Redesigning a minibinder for a bacterial PAS domain protein

The target is a PAS domain S-box protein from Flavobacteriaceae bacterium HL-DH10, and the sequence here may be just one domain of it. The binding site spans a helix with both greasy and positively charged side chains, nearby loops and a short strand.

The target sequence: MFQQDQEIFNILLETVSEGVIIADSHQRIMETNTSAETIFGYTKKEFLNKKLNYLTPSNYHTSHSLYLKKLIQIGKRRKLGKALDIFALKKNGTIFPIEVELNPFTIHNKTYVMVVFKDVSEKKRLKKT

The starting binder, 81 residues long: SSSKMSKKARRILAIEAAEMLLSGNLKYFEQGLDALFEVIDEDPEDAKEVIKEAIKEVKKSDADNKEYVLSILKDLLSMVE

A model of the two together, with the target as the first chain:
Amino acid sequence: MFQQDQEIFNILLETVSEGVIIADSHQRIMETNTSAETIFGYTKKEFLNKKLNYLTPSNYHTSHSLYLKKLIQIGKRRKLGKALDIFALKKNGTIFPIEVELNPFTIHNKTYVMVVFKDVSEKKRLKKT
Amino acid sequence: SSSKMSKKARRILAIEAAEMLLSGNLKYFEQGLDALFEVIDEDPEDAKEVIKEAIKEVKKSDADNKEYVLSILKDLLSMVE
């Protein structure tokens, strides 16, 4: 039963074509899917040593990091990157635009967020050309 | 009426939130956000009007972060419309 639940969870994470990251209330990364690993260039082990803010260009938007923290704390589902440009930072130092859906949830009175995202570099490049 | 704030109280909060968000000080930026989230939680209709007034105040400013603060306020407004 317990092993079957974990196997089902892992299968479901990998069926999502978008990147998935799950973080706790301190923004510590607890889980990723393969798409997230491919997009950012980190292995799962490398992700699990990081906080979400490590994946953003922190020296550009400390106010933005704080705003995202507040959105997570209010516990409401949010879609970002359509009206307000959102950027992420790959392991190789590349800054790229993303569209993000923040899906907060609570288990045993602890708050988590499932971050679902996609790299929109190609979408924005096509609009320029 | 479902609104719990007077028009004057909404305008005062809007001006104060705008100034805090524009200040360039991260602690004041957080305080401005907290004030707006609090009114969003208490009464979305008051929040809608406060945020609209805050947008008007920010548009008057020539602060370096004006456009970013407008983006934040527009995002917050979408939460209550």
């Amino acid at each position: 039963m317990f092993q079957q639940d974990q196997e089902i969870f892992n299968i479901l994470l990998e069926t999502v074509s978008e990147g998935v990251i799950i973080a706790d209330s301190h923004q510590r990364i607890m889980e990723t899917n393969t798409s997230a690993e491919t997009i950012f260039g980190y292995t799962k082990k490398e992700f699990l040593n990081k906080k979400l803010n490590y994946l953003t260009p922190s020296n550009y938007h400390t106010s933005h990091s704080l705003y995202l923290k507040k959105l997570i704390q209010i516990g409401k589902r949010r879609k970002l990157g359509k009206a307000l440009d959102i950027f992420a930072l790959k392991k190789n130092g590349t800054i790229f635009p993303i569209e993000v859906e923040l899906n907060p949830f609570t288990i045993h009175n602890k708050t988590y967020v499932m971050v679902v995202f996609k790299d929109v570099s190609e979408k924005k490049r096509l609009k320029k050309t | 009426s479902s609104s719990k704030m007077s028009k004057k109280a909404r305008r005062i909060l809007a001006i104060e939130a705008a100034e805090m968000l524009l200040s360039g000080n991260l602690k004041y930026f957080e305080q401005g956000l907290d004030a707006l989230f609090e009114v969003i939680d208490e009464d979305p209709e008051d929040a809608k009007e406060v945020i609209k007034e805050a947008i008007k105040e920010v548009k008057k400013s020539d602060a370096d972060n004006k456009e970013y603060v407008l983006s934040i306020l527009k995002d917050l407004l979408s939460m209550v419309e």

The binder's second helix lays Leu26, Phe29, Leu33 and Phe37 along the target helix, while its Glu30 and Asp34 form salt bridges with target Lys70. From the fourth helix, Tyr68 meets target His64, and binder residues Ile72, Asp75 and Leu76 gather around target Tyr67.

Each mutant is built on the best design so far, the baseline. All structures and binding effects are computed rather than measured, and may be mistaken.

With isoleucine in place of both Glu30 and Asp75, binding is expected to fall below the baseline. Glu30 pairs with target Lys70 and Asp75 hydrogen-bonds to target Tyr67, and isoleucine can do neither. The mutant has no reliable modelled placement, so blaming those losses is an inference.

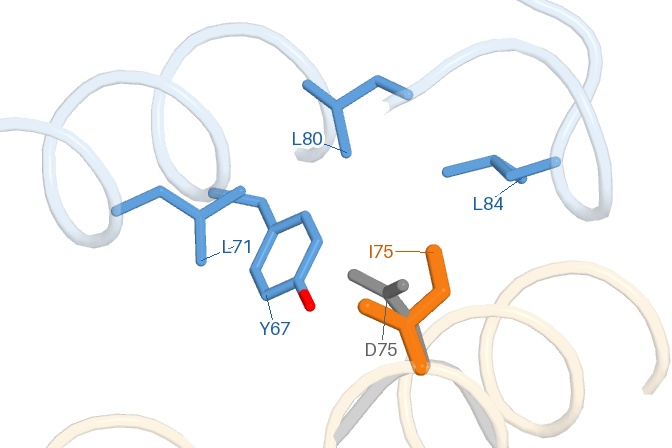
Isoleucine (orange) in place of binder Asp75 (gray), laid onto the earlier pose, with target Tyr67, Leu71, Leu80 and Leu84 in blue. Here and below, any dashes link polar atoms that lie close in one sampled model; the description keeps to bonds found in a majority of the models.

Glutamate in place of Leu26, phenylalanine in place of Leu33, glycine in place of Asp75 and histidine in place of Leu76 together seem neutral for predicted binding. Glu26 and Phe33 still rest on target Leu66 and Tyr67, respectively. His76 takes over the hydrogen bond to target Tyr67, perhaps making up for Gly75. The binder shifts, trading a salt bridge to target Lys70 for one to Arg78, and the changes are not kept.

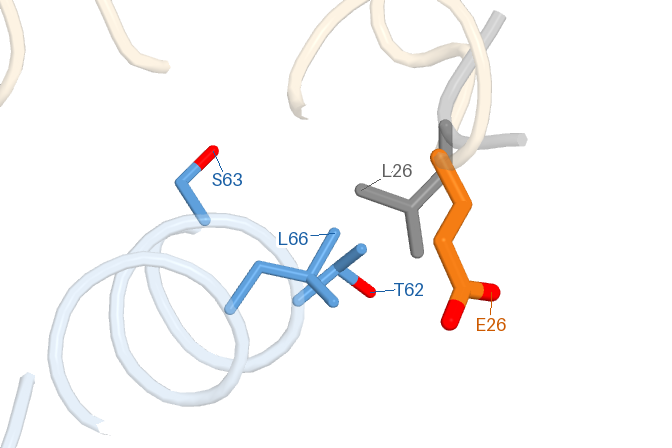
Glutamate in place of binder Leu26, with target Thr62, Ser63 and Leu66.

After isoleucine goes in place of Leu33 and asparagine in place of Tyr68, the binder is predicted to hold about as before. Ile33 touches target Tyr67 and Lys70. Asn68 gives up the ring's packing but meets target Tyr60 and hydrogen-bonds to Ser63 and His64, which may be an even trade. The baseline stays.

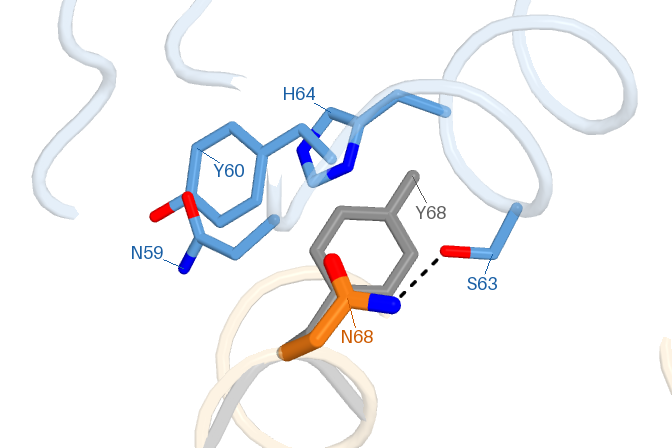
Asparagine in place of binder Tyr68, with the old binder laid onto the new pose beside target Tyr60, Ser63 and His64.

Histidine in place of both Phe29 and Tyr68 is expected to weaken the complex. In the baseline, Phe29 leans on target Ser63, while Tyr68 covers target His64 and Leu84. Smaller, more polar rings may fill these spaces poorly, though no dependable structure emerges to show it.

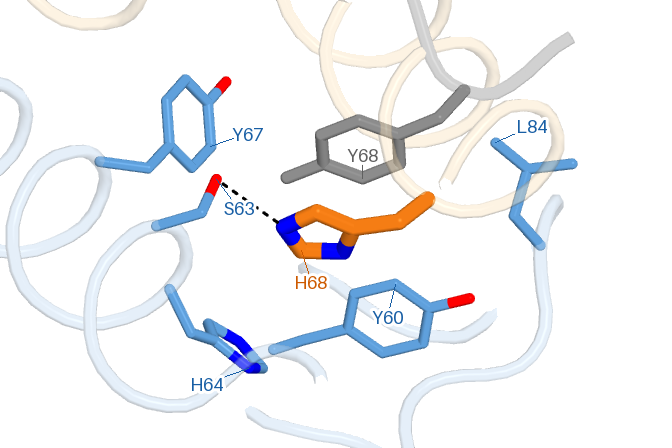
Histidine in place of binder Tyr68, with target Tyr60, His64, Tyr67 and Leu84.

The mutant with aspartate in place of Leu26 and valine in place of Phe37 is predicted to engage the target less strongly than the baseline. Its position is uncertain. Valine is probably too short to span target Lys70, Leu71 and Ile74 as the ring does, and aspartate offers target Leu66 little nonpolar surface.

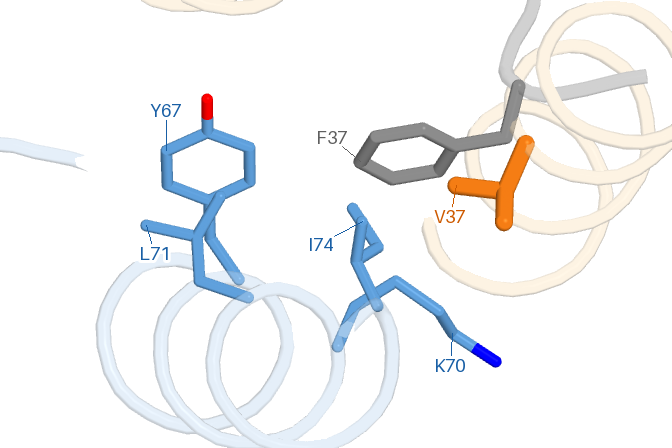
Valine in place of binder Phe37, with target Tyr67, Lys70, Leu71 and Ile74.

With histidine in place of Leu33 and tryptophan in place of Phe37, binding is expected to decrease. Histidine puts polar atoms where leucine lies against target Tyr67, and tryptophan may crowd target Leu71 and Ile74. Without a trustworthy pose, either could be responsible.

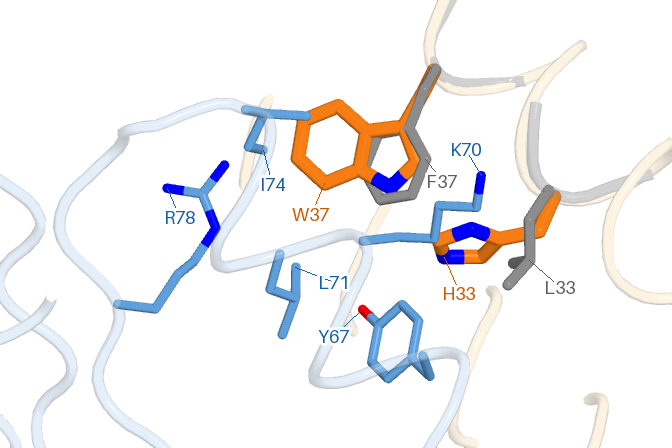
Tryptophan in place of binder Phe37 and histidine in place of Leu33, laid onto the earlier pose near target Tyr67, Lys70, Leu71 and Ile74.

Proline in place of Leu26, valine in place of both Ser71 and Leu76, and threonine in place of Ile72 seem to hurt predicted binding. No convincing arrangement emerges. Proline may disturb the binder's second helix, while shortening Ile72 and Leu76 probably thins the cover over target Tyr67.

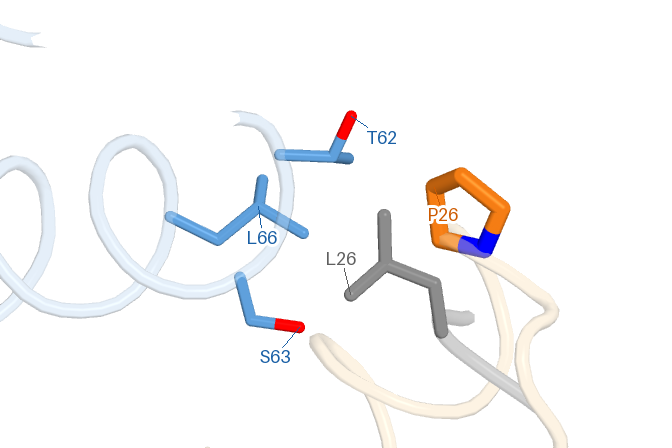
Proline in place of binder Leu26, with target Thr62, Ser63 and Leu66.

After methionine goes in place of Ser71 and asparagine in place of Asp75, the binder is predicted to bind far more tightly. Ser71 only grazes target Leu84, whereas Met71 stretches along the target strand over Asp85, Ile86 and Phe87. Asn75 keeps the hydrogen bond to target Tyr67, lies against Leu84 and Asp85, and bonds to the latter's backbone. Unlike aspartate, its neutral amide can donate a hydrogen bond and should not repel a nearby acid.

The binder also shifts, pairing Asp41 with target Arg77 as Met79 leaves target Arg78. Engaging the strand plausibly explains the gain, though neither change is tested alone. This becomes the baseline.

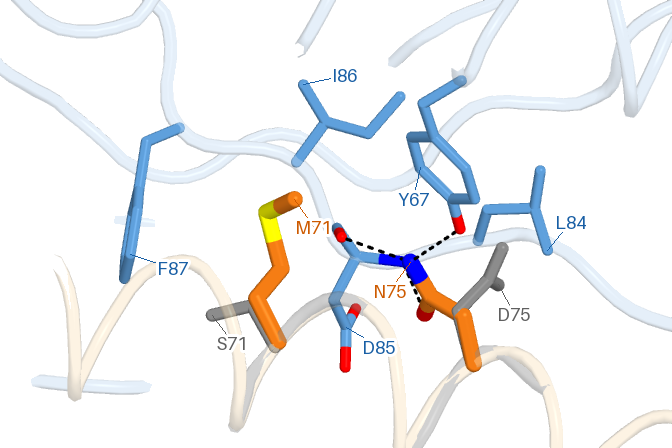
Asparagine in place of binder Asp75 and methionine in place of Ser71, with the old binder laid onto the new pose beside target Tyr67 and Leu84 through Phe87.

Leucine in place of Phe29 with isoleucine in place of Tyr68 is expected to weaken the complex greatly. Phe29 now covers target Ser63 and Leu66, and Tyr68 hydrogen-bonds to both the side chain and backbone of target His64. The mutant cannot be placed with confidence, but isoleucine, unlike the tolerated asparagine, has no polar group to offer there.

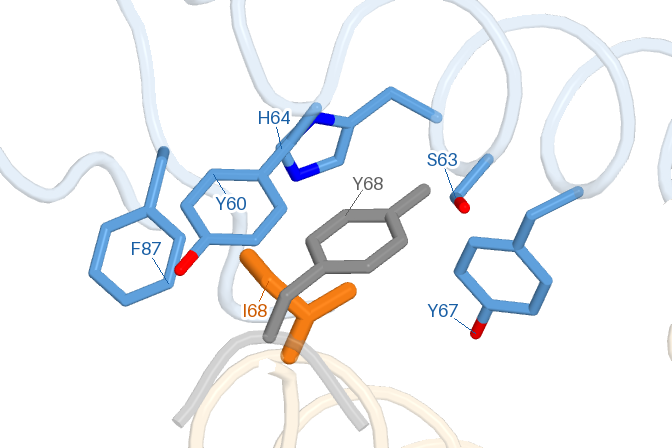
Isoleucine in place of binder Tyr68, with target Tyr60, Ser63, His64 and Tyr67.

The mutant with arginine in place of Leu26 and phenylalanine in place of Asn75 is predicted to engage far less strongly than the baseline. Phenylalanine cannot reproduce the hydrogen bonds to target Tyr67 and Asp85, and arginine brings a long, charged side chain to target Thr62 and Leu66. Both are plausible costs, though the pose is unresolved.

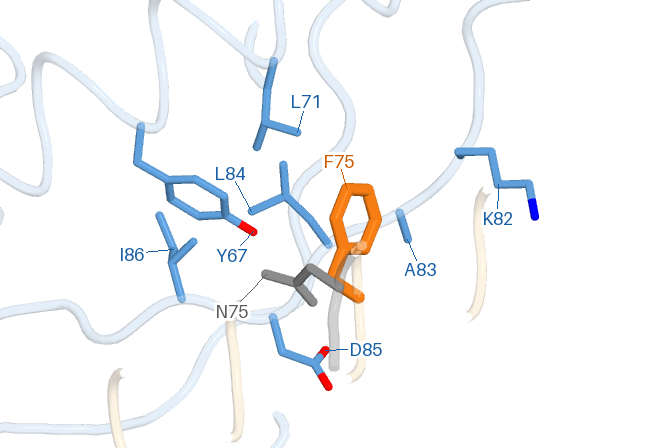
Phenylalanine in place of binder Asn75, with target Tyr67, Leu84, Asp85 and Ile86.

With glutamate in place of Ile40 and tyrosine in place of Glu67, binding is expected to drop. Glu40 gains a salt bridge to target Arg78, while the new tyrosine finds no steady partner. Binder Phe29 loses target Leu66 as Met79 picks up target Leu71. These contacts do not clearly explain the decline.

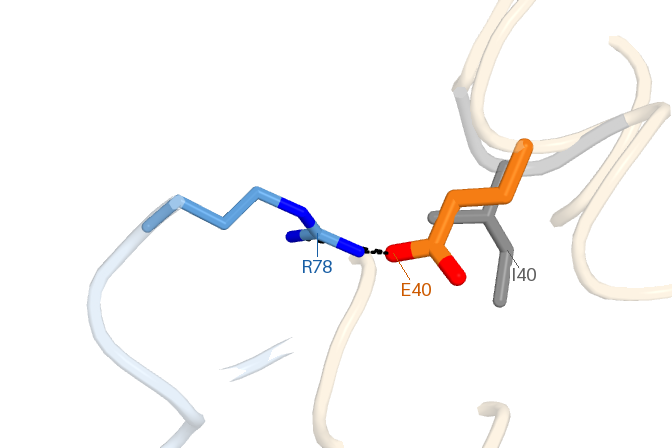
Glutamate in place of binder Ile40, with target Arg78.

Aspartate in place of Glu30 and tyrosine in place of Phe37 seem to hurt predicted binding badly. The shorter acid may reach target Leu66 and Lys70 less well, and tyrosine may bury a hydroxyl against target Leu71 and Ile74. No reliable structure is available to check either idea.

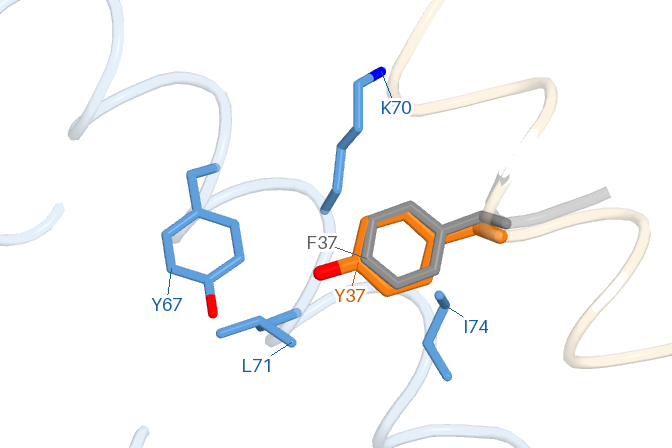
Tyrosine in place of binder Phe37, with target Tyr67, Lys70, Leu71 and Ile74.

After leucine goes in place of both Phe37 and Met71, the binder is predicted to hold much more loosely. At position 71, leucine keeps methionine's partners on the strand. At 37, it retains target Ile74 but loses target Lys70 and Leu71, making the missing ring the likelier cause.

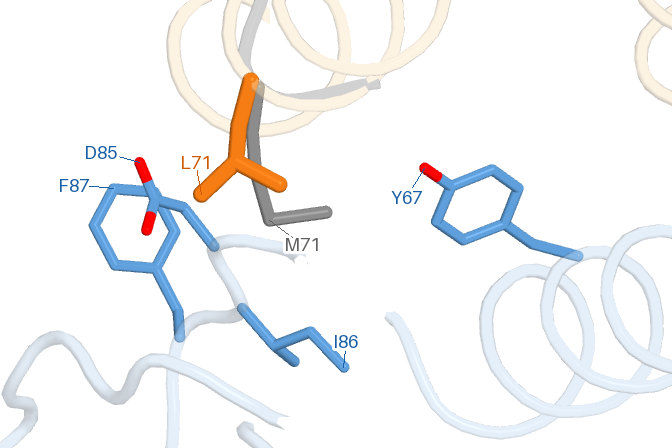
Leucine in place of binder Met71, with target Tyr67, Asp85, Ile86 and Phe87.

Isoleucine in place of Leu26 with histidine in place of Glu53 is expected to strengthen the complex. Ile26 touches target Thr62 and Leu66 just as leucine does, and position 53, on the third helix, has no steady target contact before or after. The contacts leave the gain unexplained, and both changes join the baseline.

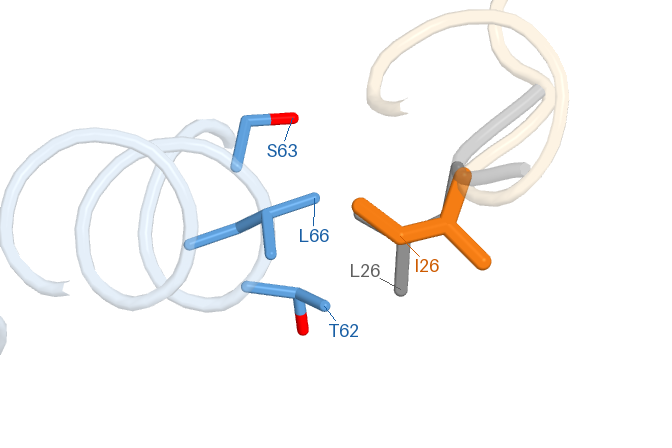
Isoleucine in place of binder Leu26, with target Thr62, Ser63 and Leu66.

The mutant with alanine in place of Asp41 and tyrosine in place of Ser78 is predicted to engage less strongly. Alanine gives up salt bridges to target Arg77 and Arg78, and binder Glu30 parts from target Lys70. Tyr78 adds packing and a backbone hydrogen bond with target Lys82, apparently too little to compensate.

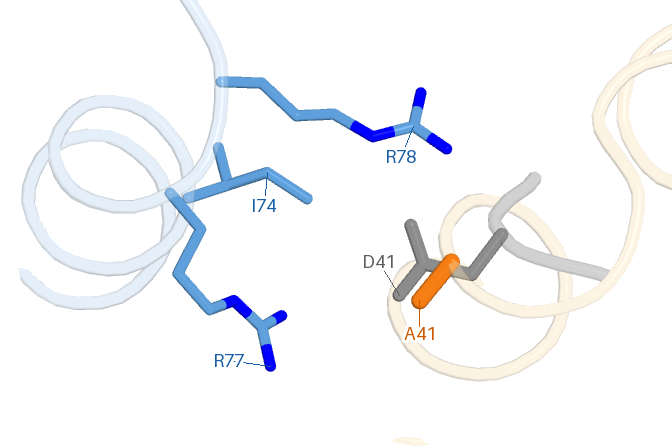
Alanine in place of binder Asp41, with target Ile74, Arg77 and Arg78.

With glutamate in place of Asp64 and tyrosine in place of Ser78, binding is expected to decrease. Either acid in this binder loop only brushes target Tyr60, and Tyr78 has no lasting contact. Elsewhere, packing is gained on target Leu66 and Ile74 and lost on Lys70, leaving no clear cause.

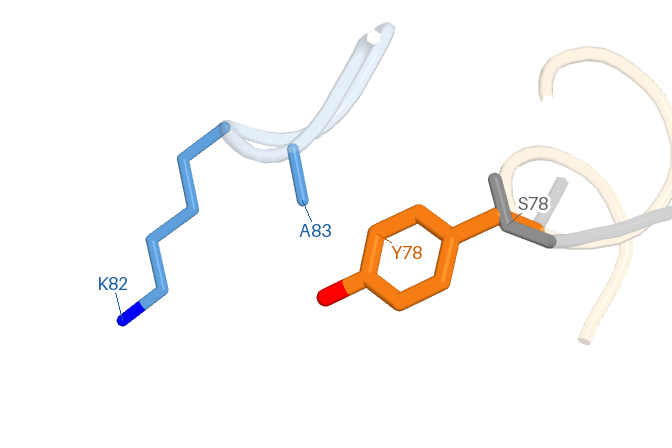
Tyrosine in place of binder Ser78, with target Lys82 and Ala83.

Lysine in place of Arg11, valine in place of Leu36, aspartate in place of Pro44 and tyrosine in place of Ser78 together seem to help predicted binding. Only Asp44, on the third helix, makes steady contact, a salt bridge to target Arg78. Binder Leu33, Phe37 and Ile40 gain packing on target Leu66, Tyr67 and Ile74, respectively, while Glu30 loses target Lys70. The new charge pair and added packing may explain the gain, but no change is isolated. All four are kept.

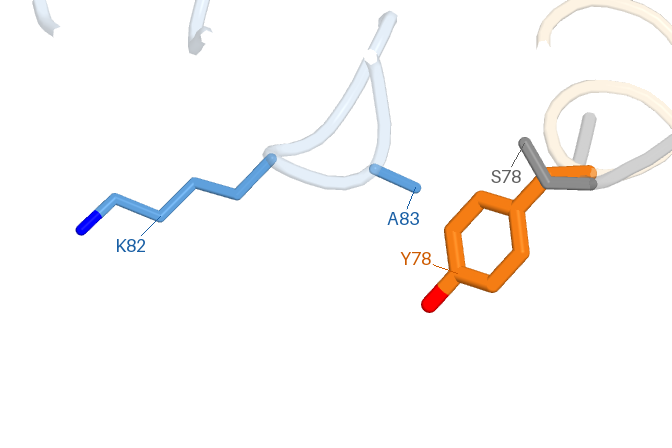
Tyrosine in place of binder Ser78, shown beside target Lys82 and Ala83.

That mutant is the best overall, predicted to bind far better than the start. It carries Lys11, Ile26, Val36, Asp44, His53, Met71, Asn75 and Tyr78. In its confidently modelled interface, Met71 rests on target Ile86 and Asn75 on target Leu84, although the asparagine's earlier hydrogen bonds no longer appear.

The final sequence: SSSKMSKKARKILAIEAAEMLLSGNIKYFEQGLDAVFEVIDEDDEDAKEVIKHAIKEVKKSDADNKEYVLMILKNLLYMVE

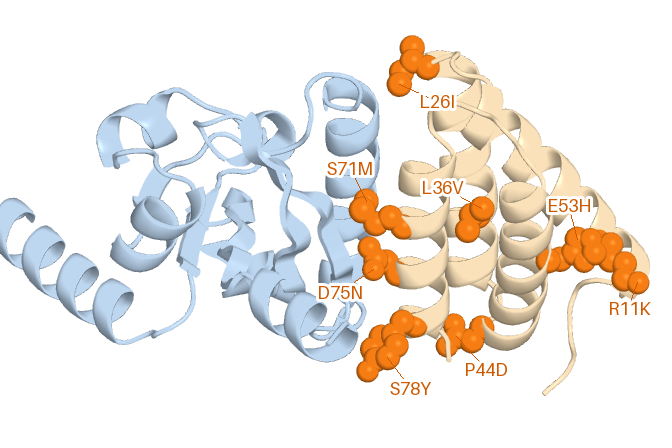
The whole final complex, with the target pale blue, the binder pale orange and side chains that differ from the start as orange spheres.

For this target, the predictions favor a nonpolar stripe at binder positions 26, 29, 33 and 37 along the target helix, with Ile72 and Leu76 covering target Tyr67. Positions 26 and 33 tolerate some variety. Phe37 looks worth keeping, since every mutant replacing it fares worse, though always alongside another change. Position 68 appears to want a side chain that hydrogen-bonds to target His64, such as tyrosine or asparagine.

Toward the target strand, the predictions favor methionine at 71 together with asparagine at 75, and argue against bulky nonpolar residues at 75. Acids at binder positions 34, 41 and 44 suit target Lys70, Arg77 and Arg78, respectively. An extra salt bridge is no guarantee, as the Glu40 mutant suggests, so the favored designs add charge pairs at the rim while keeping the central packing intact.